# Side-chain substitutions in a minibinder against a RelE/StbE toxin

The target is an addiction module toxin of the RelE/StbE family, from Cyanobacteriota. The site is a helix bearing acidic and hydrophobic side chains, together with neighbouring loops.

Target sequence: MAIRSKYLFKTHPKVENEDLKSLPDVLERDFWEIYQLILKADPYRCGGFPNHPLKGKLKGYRALEIDWEGVAYRLVYRVYEKPSPRRVLVISFAEHDPAYEKAVARVKN

Starting 71-residue minibinder: MTELEKVLKLFLEVSDEESVKRLEKKLKKMKKKGKLTSFQLKSMLNVAKNGSQEEREDFKENFVEYREENQ

A model of the two together, with the target as the first chain:
């Protein structure tokens, strides 16, 4: 099978309206590139960047691990294979603890 | 061959620590000239170091497409 189906990109509204606004400018700028270069082709391998599945209230979600100037950030997302088209949904992007807290709040809403 | 094409060739040909160092040197030059973002540099190096050959080929295709769409 030589045809590769790429993942579409979806974001929770608060990612763009709140999270990106609270990030260092470099990480806000990199957000689109993270999707285009890392998540679009294979959101499970993420080009070999550290990532892991989440548990508990965030079961079914994954976290991409991003370190910037000694600070740990997390981009929390979910991969939907069904229904077509397959896509990734980014639900939060913030420093480690706020990223998970925001994700939990947003999953319920 | 363009500077980008030379870098992409090095990226696909990475096989050892020395070839990673050569790639990194070229990427830093592109970044210094403003032709490459910090994340583009970081992601190419990570895939070069940690990716399979198939992953490097996939990355290259997406990378070229992304840059063409954003010119």
């Amino acid at each position: 099978m030589a045809i590769r189906s790429k993942y579409l990109f979806k974001t929770h509204p608060k990612v763009e309206n709140e999270d990106l606004k609270s990030l260092p400018d470099v990480l806000e700028r990199d957000f689109w590139e993270i999707y285009q270069l890392i998540l679009k082709a294979d959101p499970y391998r993420c080009g070999g960047f550290p990532n892991h599945p989440l548990k508990g209230k965030l079961k079914g979600y994954r976290a991409l691990e991003i370190d910037w100037e000694g600070v740990a950030y997390r981009l929390v997302y979910r991969v939907y294979e069904k229904p077509s088209p397959r896509r990734v949904l980014v639900i939060s992007f913030a420093e480690h603890d706020p990223a998970y807290e925001k994700a939990v709040a947003r999953v319920k809403n | 061959m363009t500077e980008l094409e030379k870098v992409l060739k090095l990226f696909l040909e990475v096989s050892d620590e020395e070839s990673v160092k050569r790639l990194e040197k070229k990427l830093k030059k592109m970044k210094k000239k403003g032709k490459l973002t910090s994340f583009q540099l970081k992601s190419m190096l990570n895939v070069a170091k940690n990716g399979s050959q198939e992953e490097r080929e996939d990355f290259k295709e997406n990378f070229v497409e992304y840059r063409e769409e954003n010119q």

All structures and outcomes here reflect how a prediction model sees the interface, and none was measured in a lab.

The binder mainly uses helices 3 and 4. At the start, its F39 and Y66 lie against the target helix, while its K42, S43 and N46 gather around target F49. Each trial modifies the best design so far, called the parent sequence, and is compared with it.

## Trial 1: F39R

F39R is a large predicted loss. Binder F39 rests against target D30, E33, I34, L37 and I38, whereas the arginine variant cannot be placed reliably. Despite the nearby acids, a charged group probably cannot replace a ring covering three aliphatic side chains.

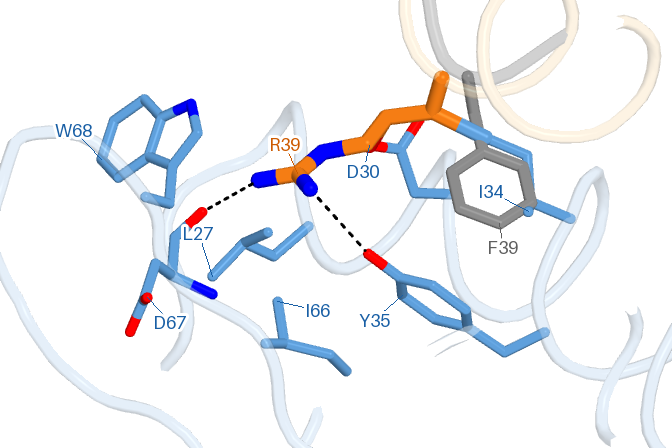
F39R near target D30, I34 and W68, with the old side chain gray, the new one orange and target residues blue. These views use one predicted model apiece and draw its polar contacts as dashes; a bond that most other predictions lack is treated as absent in the text.

## Trial 2: N50L

N50L makes the design more likely to bind, by the model. Leucine keeps the backbone hydrogen bond to target R45 and adds packing against G48, which may explain the gain. Elsewhere, binder F59 meets target L37, while binder E65 loses its salt bridge to target K6. N50L is carried forward.

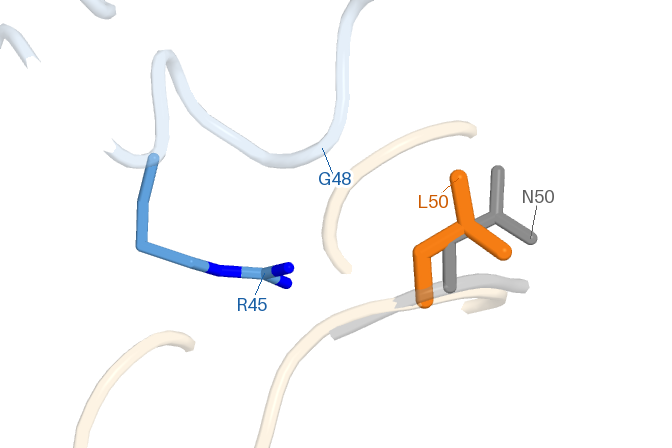
N50L beside target R45 and G48.

## Trial 3: K42R/N46R

K42R/N46R is a predicted gain. Binder position 42 trades contact with target F49 for a salt bridge to D30 and packing against W68. At position 46, asparagine's hydrogen bonds to the target G47 and G48 backbone give way to one with the E65 backbone and a salt bridge to D67, with the arginine lying along F49 and P50.

The binder shifts, and its L50 loses hold of target R45 and G48. Long cationic side chains seem to suit this mix of acids and rings, though neither substitution is tested alone. Both enter the parent sequence.

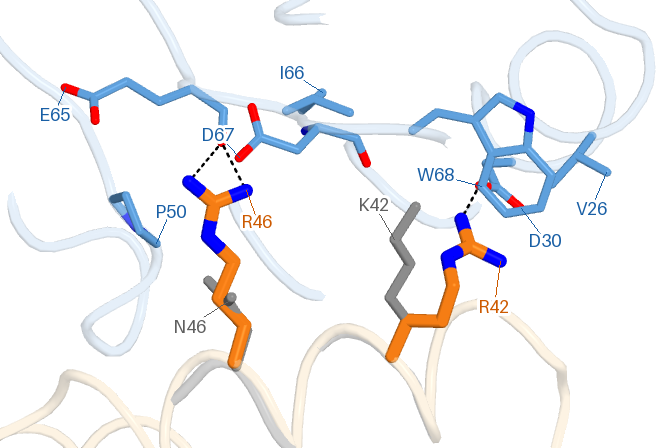
K42R/N46R with target D30, P50, D67 and W68, the old binder overlaid on the new pose.

## Trial 4: S43G

S43G is expected to hurt badly. Binder S43 sits against target F49, and with glycine the model finds no convincing complex. Removing that contact and making helix 3 more flexible could both contribute.

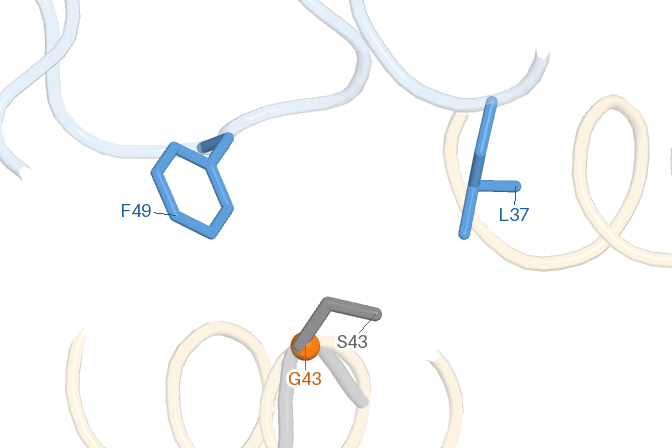
S43G on the parent pose, with target L37 and F49.

## Trial 5: R46E/D58H

R46E/D58H is inferior by the score. The binder docks differently: E46 pairs with target R45 and touches I38 and G47, where R46 had paired with D67. Binder position 58 leaves target R45 for E33. Repulsion between the new glutamate and target D67 plausibly encourages the rearrangement.

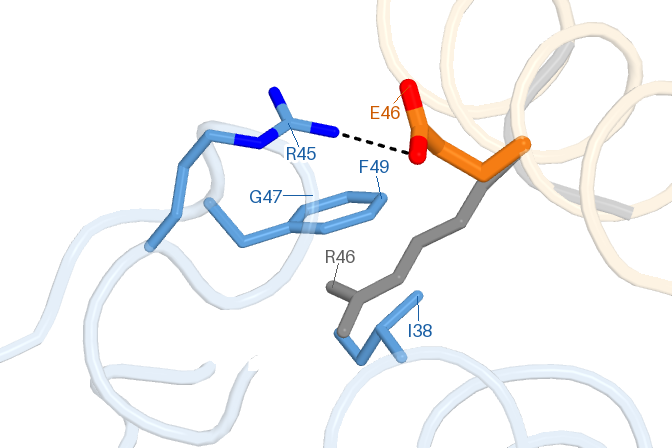
R46E with target I38, R45 and G47, the old binder overlaid on the new pose.

## Trial 6: Y66S

With Y66S, the design is far less likely to bind, by the model. Tyrosine hydrogen-bonds to target E33 and spans E33, Q36 and L37, but serine reaches only Q36. The binder shifts, and its R42 loses contact with target W68. A hydroxyl without the ring's reach and surface appears insufficient.

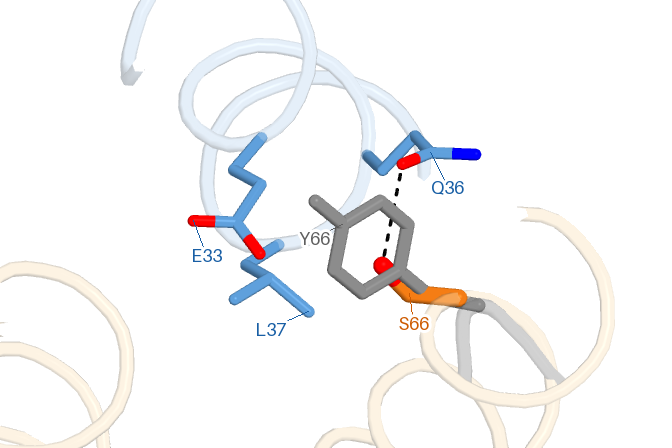
Y66S with target E33, Q36 and L37, the old binder overlaid on the new pose.

## Trial 7: D58H

D58H alone is about level by the score, so the parent sequence stays. Aspartate's salt bridge to target R45 and packing against G47 become glancing contacts with D42, R45 and G47. That bridge looks dispensable, and the result points to R46E as the damaging substitution in trial 5.

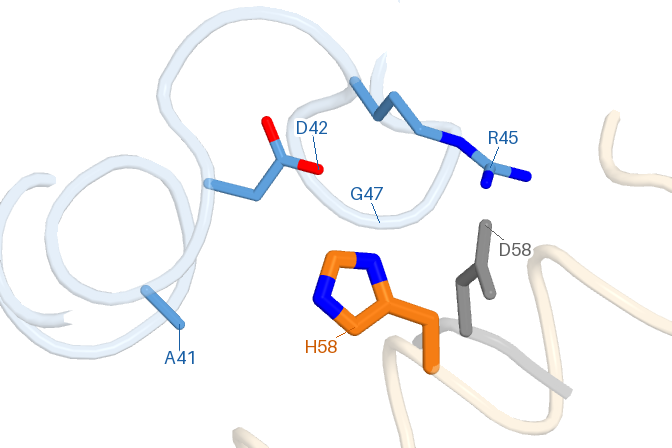
D58H near target D42, R45 and G47.

## Trial 8: R42Q/Y66F

R42Q/Y66F brings a large predicted loss, with no dependable binding pose. Glutamine cannot make the salt bridge from binder R42 to target D30, and phenylalanine lacks the hydroxyl that binder Y66 offers target E33. Either omission, or both, could be responsible.

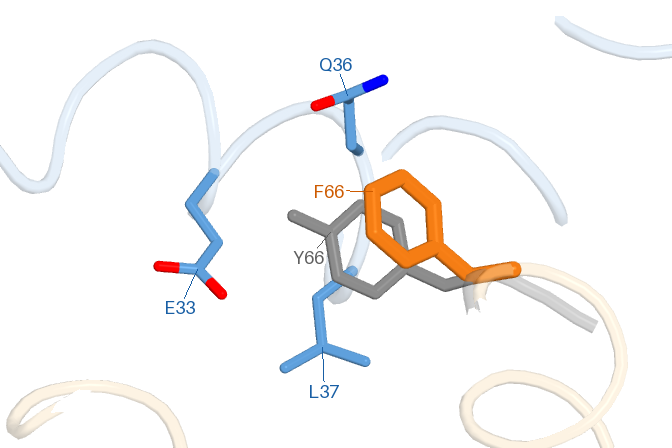
Y66F on the parent pose, with target E33, Q36 and L37.

## Trial 9: D58E/E69Q

D58E/E69Q is far inferior by the score. Binder E58 touches target A41 instead of pairing with R45. Binder Q69 only grazes target Q36, whereas E69 forms salt bridges with target K6 and K40. The pose shifts too, separating binder F39 from target I38. Since D58H gives up the R45 bridge harmlessly, the lost charge at 69 is a reasonable suspect, but the longer acid at 58 may also matter.

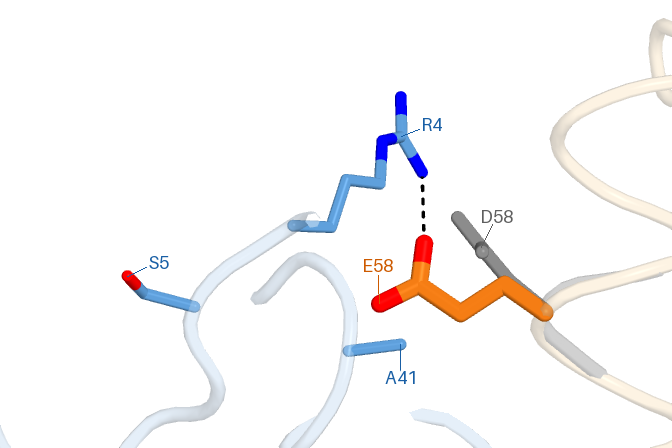
D58E with target R4, S5 and A41, the old binder overlaid on the new pose.

## Trial 10: L50N

L50N, a return to the starting residue, is expected to help. In the pose adopted since trial 3, leucine only brushes target P50. Asparagine packs against it and hydrogen-bonds to the G48 backbone, while binder V47 gains contact with target F49. The preference at position 50 apparently depends on the pose. N50 goes into the parent sequence.

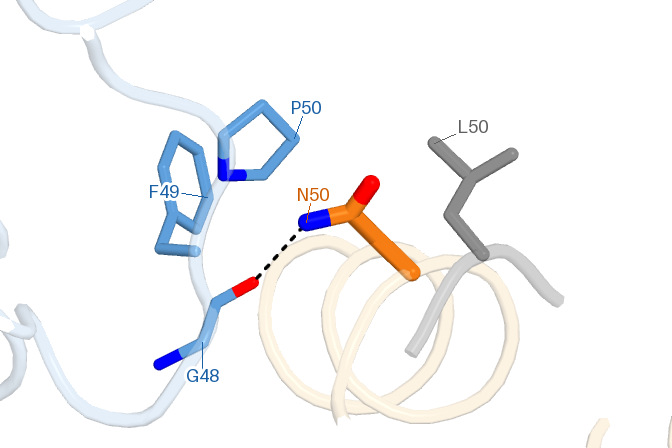
L50N beside target G48, F49 and P50.

## Trial 11: Q40Y/N50L

Q40Y/N50L is much less likely to bind, by the model, which settles on no clear arrangement. In the parent sequence, Q40 hydrogen-bonds to target E33, and N50 to the target G48 backbone. The otherwise identical L50 design from trial 3 does dock, which implicates Q40Y. Tyrosine may be too bulky for glutamine's place.

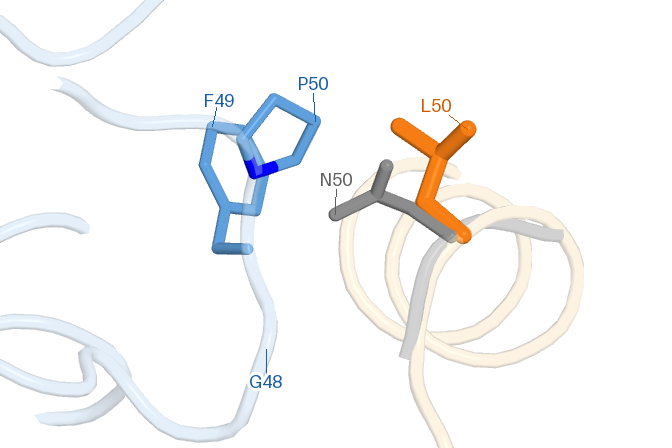
N50L on the parent pose, with target G48, F49 and P50.

## Trial 12: N62W

A large predicted loss follows N62W. Binder N62 makes only faint contact with target K6, L37 and A41, yet tryptophan leaves the docking uncertain. Light contact need not mean there is room for an indole ring.

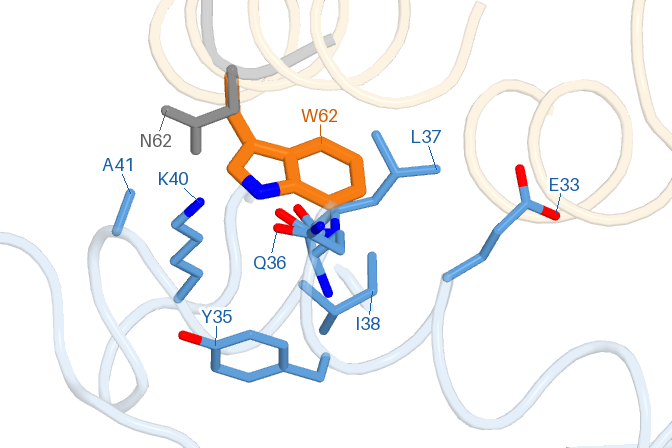
N62W on the parent pose, with target L37, K40 and A41.

## Trial 13: R42K/F59D

R42K/F59D is expected to hurt severely, and no reliable complex emerges. Binder R42 engages target D30 and W68, while binder F59 lies against target I38 and G47. Lysine keeps the charge and is compatible with docking in the starting design, so an acid replacing a hydrophobic ring seems the likelier problem, although this trial cannot separate them.

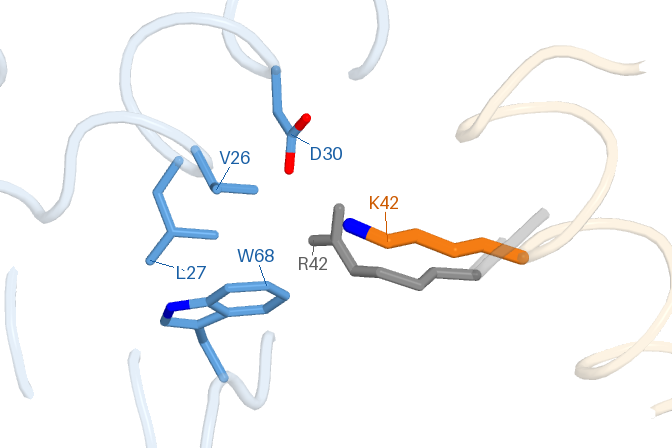
R42K on the parent pose, with target V26, D30 and W68.

## Trial 14: N62M

By the score, N62M is far inferior. Asparagine's light contacts near target L37 and A41 are replaced by an unresolved pose, and they do little to explain so large an effect. With both methionine and tryptophan disfavored, this position may need a small, polar side chain.

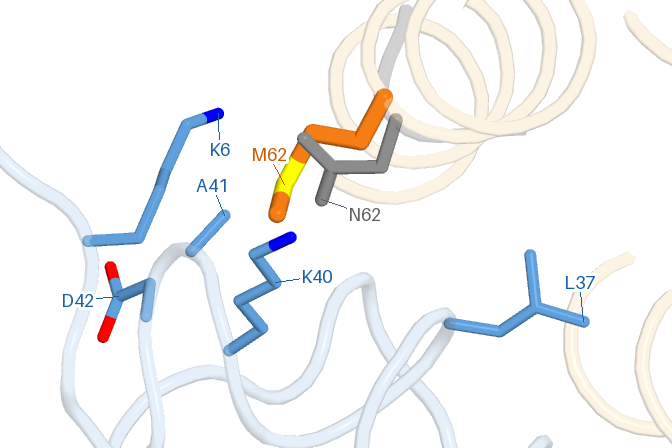
N62M on the parent pose, with target K6, L37 and A41.

## Trial 15: N50W

N50W leaves the design much less likely to bind, by the model. Asparagine fits against target G48 and P50, but the tryptophan variant has no trustworthy placement. As with leucine in this pose, hydrophobic bulk seems a poor exchange for a compact amide that can bond to the loop backbone.

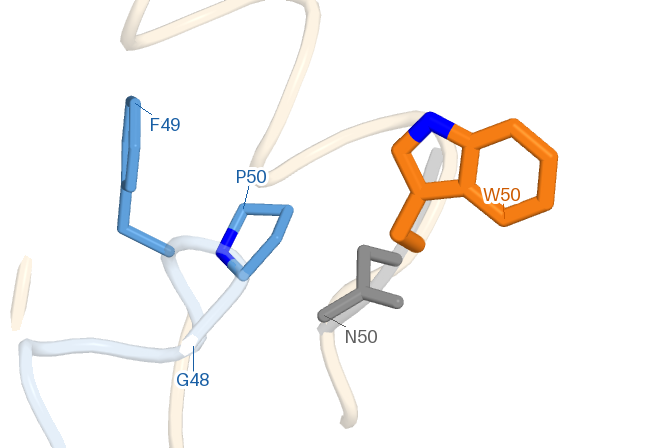
N50W on the parent pose, with target G48, F49 and P50.

## Trial 16: F59M

F59M is a steep predicted loss. Binder F59 contacts target I38 and G47, and with methionine the model cannot position the binder confidently. Hydrophobicity alone appears insufficient: the flat ring may matter for the interface or for the binder's own packing. This also supports the suspicion about F59D.

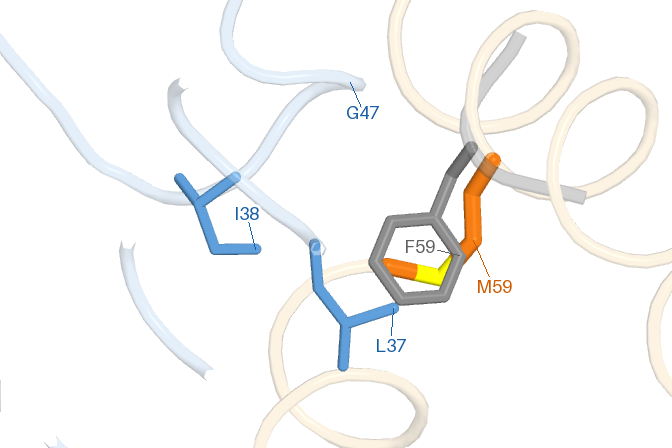
F59M on the parent pose, with target L37, I38 and G47.

## Trial 17: K6E/E55N

K6E/E55N is superior by the score. Binder position 6, in helix 1, has no stable target contact before or after. Binder E55 touches target G47 and G48, while N55 touches only G48. Nearby, binder F59 gains packing against target L37 and a backbone-to-backbone hydrogen bond with G47, though binder F39 loses target F49.

The shorter, neutral residue at 55 may let helix 4 settle against the loop, but an indirect contribution from K6E cannot be excluded. Both are kept.

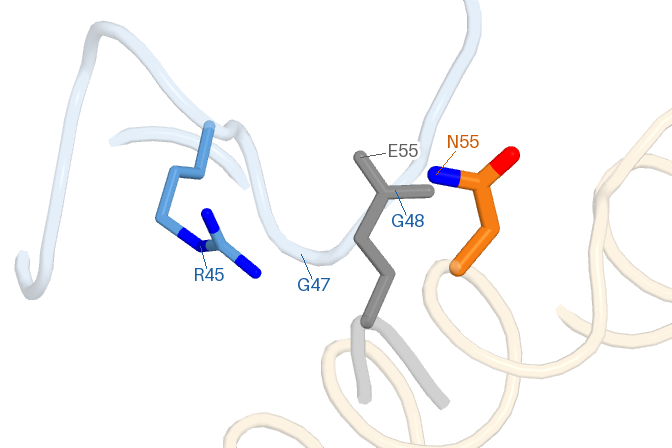
E55N beside target R45, G47 and G48.

## Trial 18: D58W/F63Q

D58W/F63Q is expected to hurt greatly, and the model offers no credible pose. The substitutions replace an acid paired with target R45 and a ring resting on target L37. Position 58 tolerates histidine in an earlier parent sequence, but tryptophan could crowd the loop, and glutamine is probably a poor partner for L37. Their separate effects are unknown.

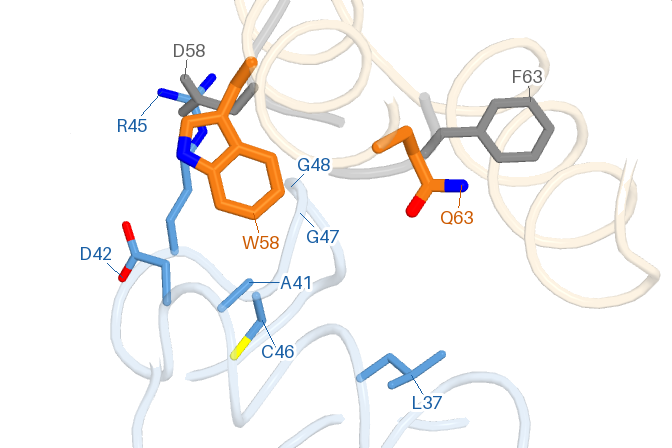
D58W/F63Q near target L37, R45 and G47.

## The resulting design

The best design overall comes from trial 17 and differs from the start by K6E/K42R/N46R/E55N. By the model, it is far more likely to bind than the starting design, and its interface is predicted with confidence.

Final sequence: MTELEEVLKLFLEVSDEESVKRLEKKLKKMKKKGKLTSFQLRSMLRVAKNGSQENREDFKENFVEYREENQ

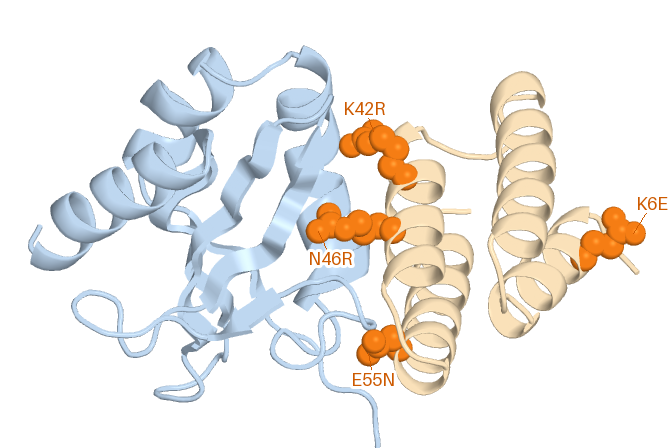
The whole final complex, with the target pale blue, the binder pale orange and side chains that differ from the start as orange spheres.

## What this target wants from a binder

The predictions favor aromatic side chains around target L37, supplied by binder F39, F59, F63 and Y66. Single substitutions support the rings at 39, 59 and 66, while F63 is changed only in a pair.

Around that centre, they favor complementary charges: binder R42 and R46 facing target D30 and D67, binder E61 and E65 facing target R4, and binder E69 facing target K6 and K40. The case for those binder acids rests mostly on modelled contacts, and the salt bridge from binder D58 appears optional.

Modest polar side chains are preferred elsewhere: binder Q40 at target E33, binder S43, N50 and N55 near the target loop from G47 to P50, and binder N62 near target L37. The predictions argue against added bulk at binder 40, 62 and, in this pose, 50. They also disfavor glycine at 43, an acid at 46 and giving up the interface's aromatic rings.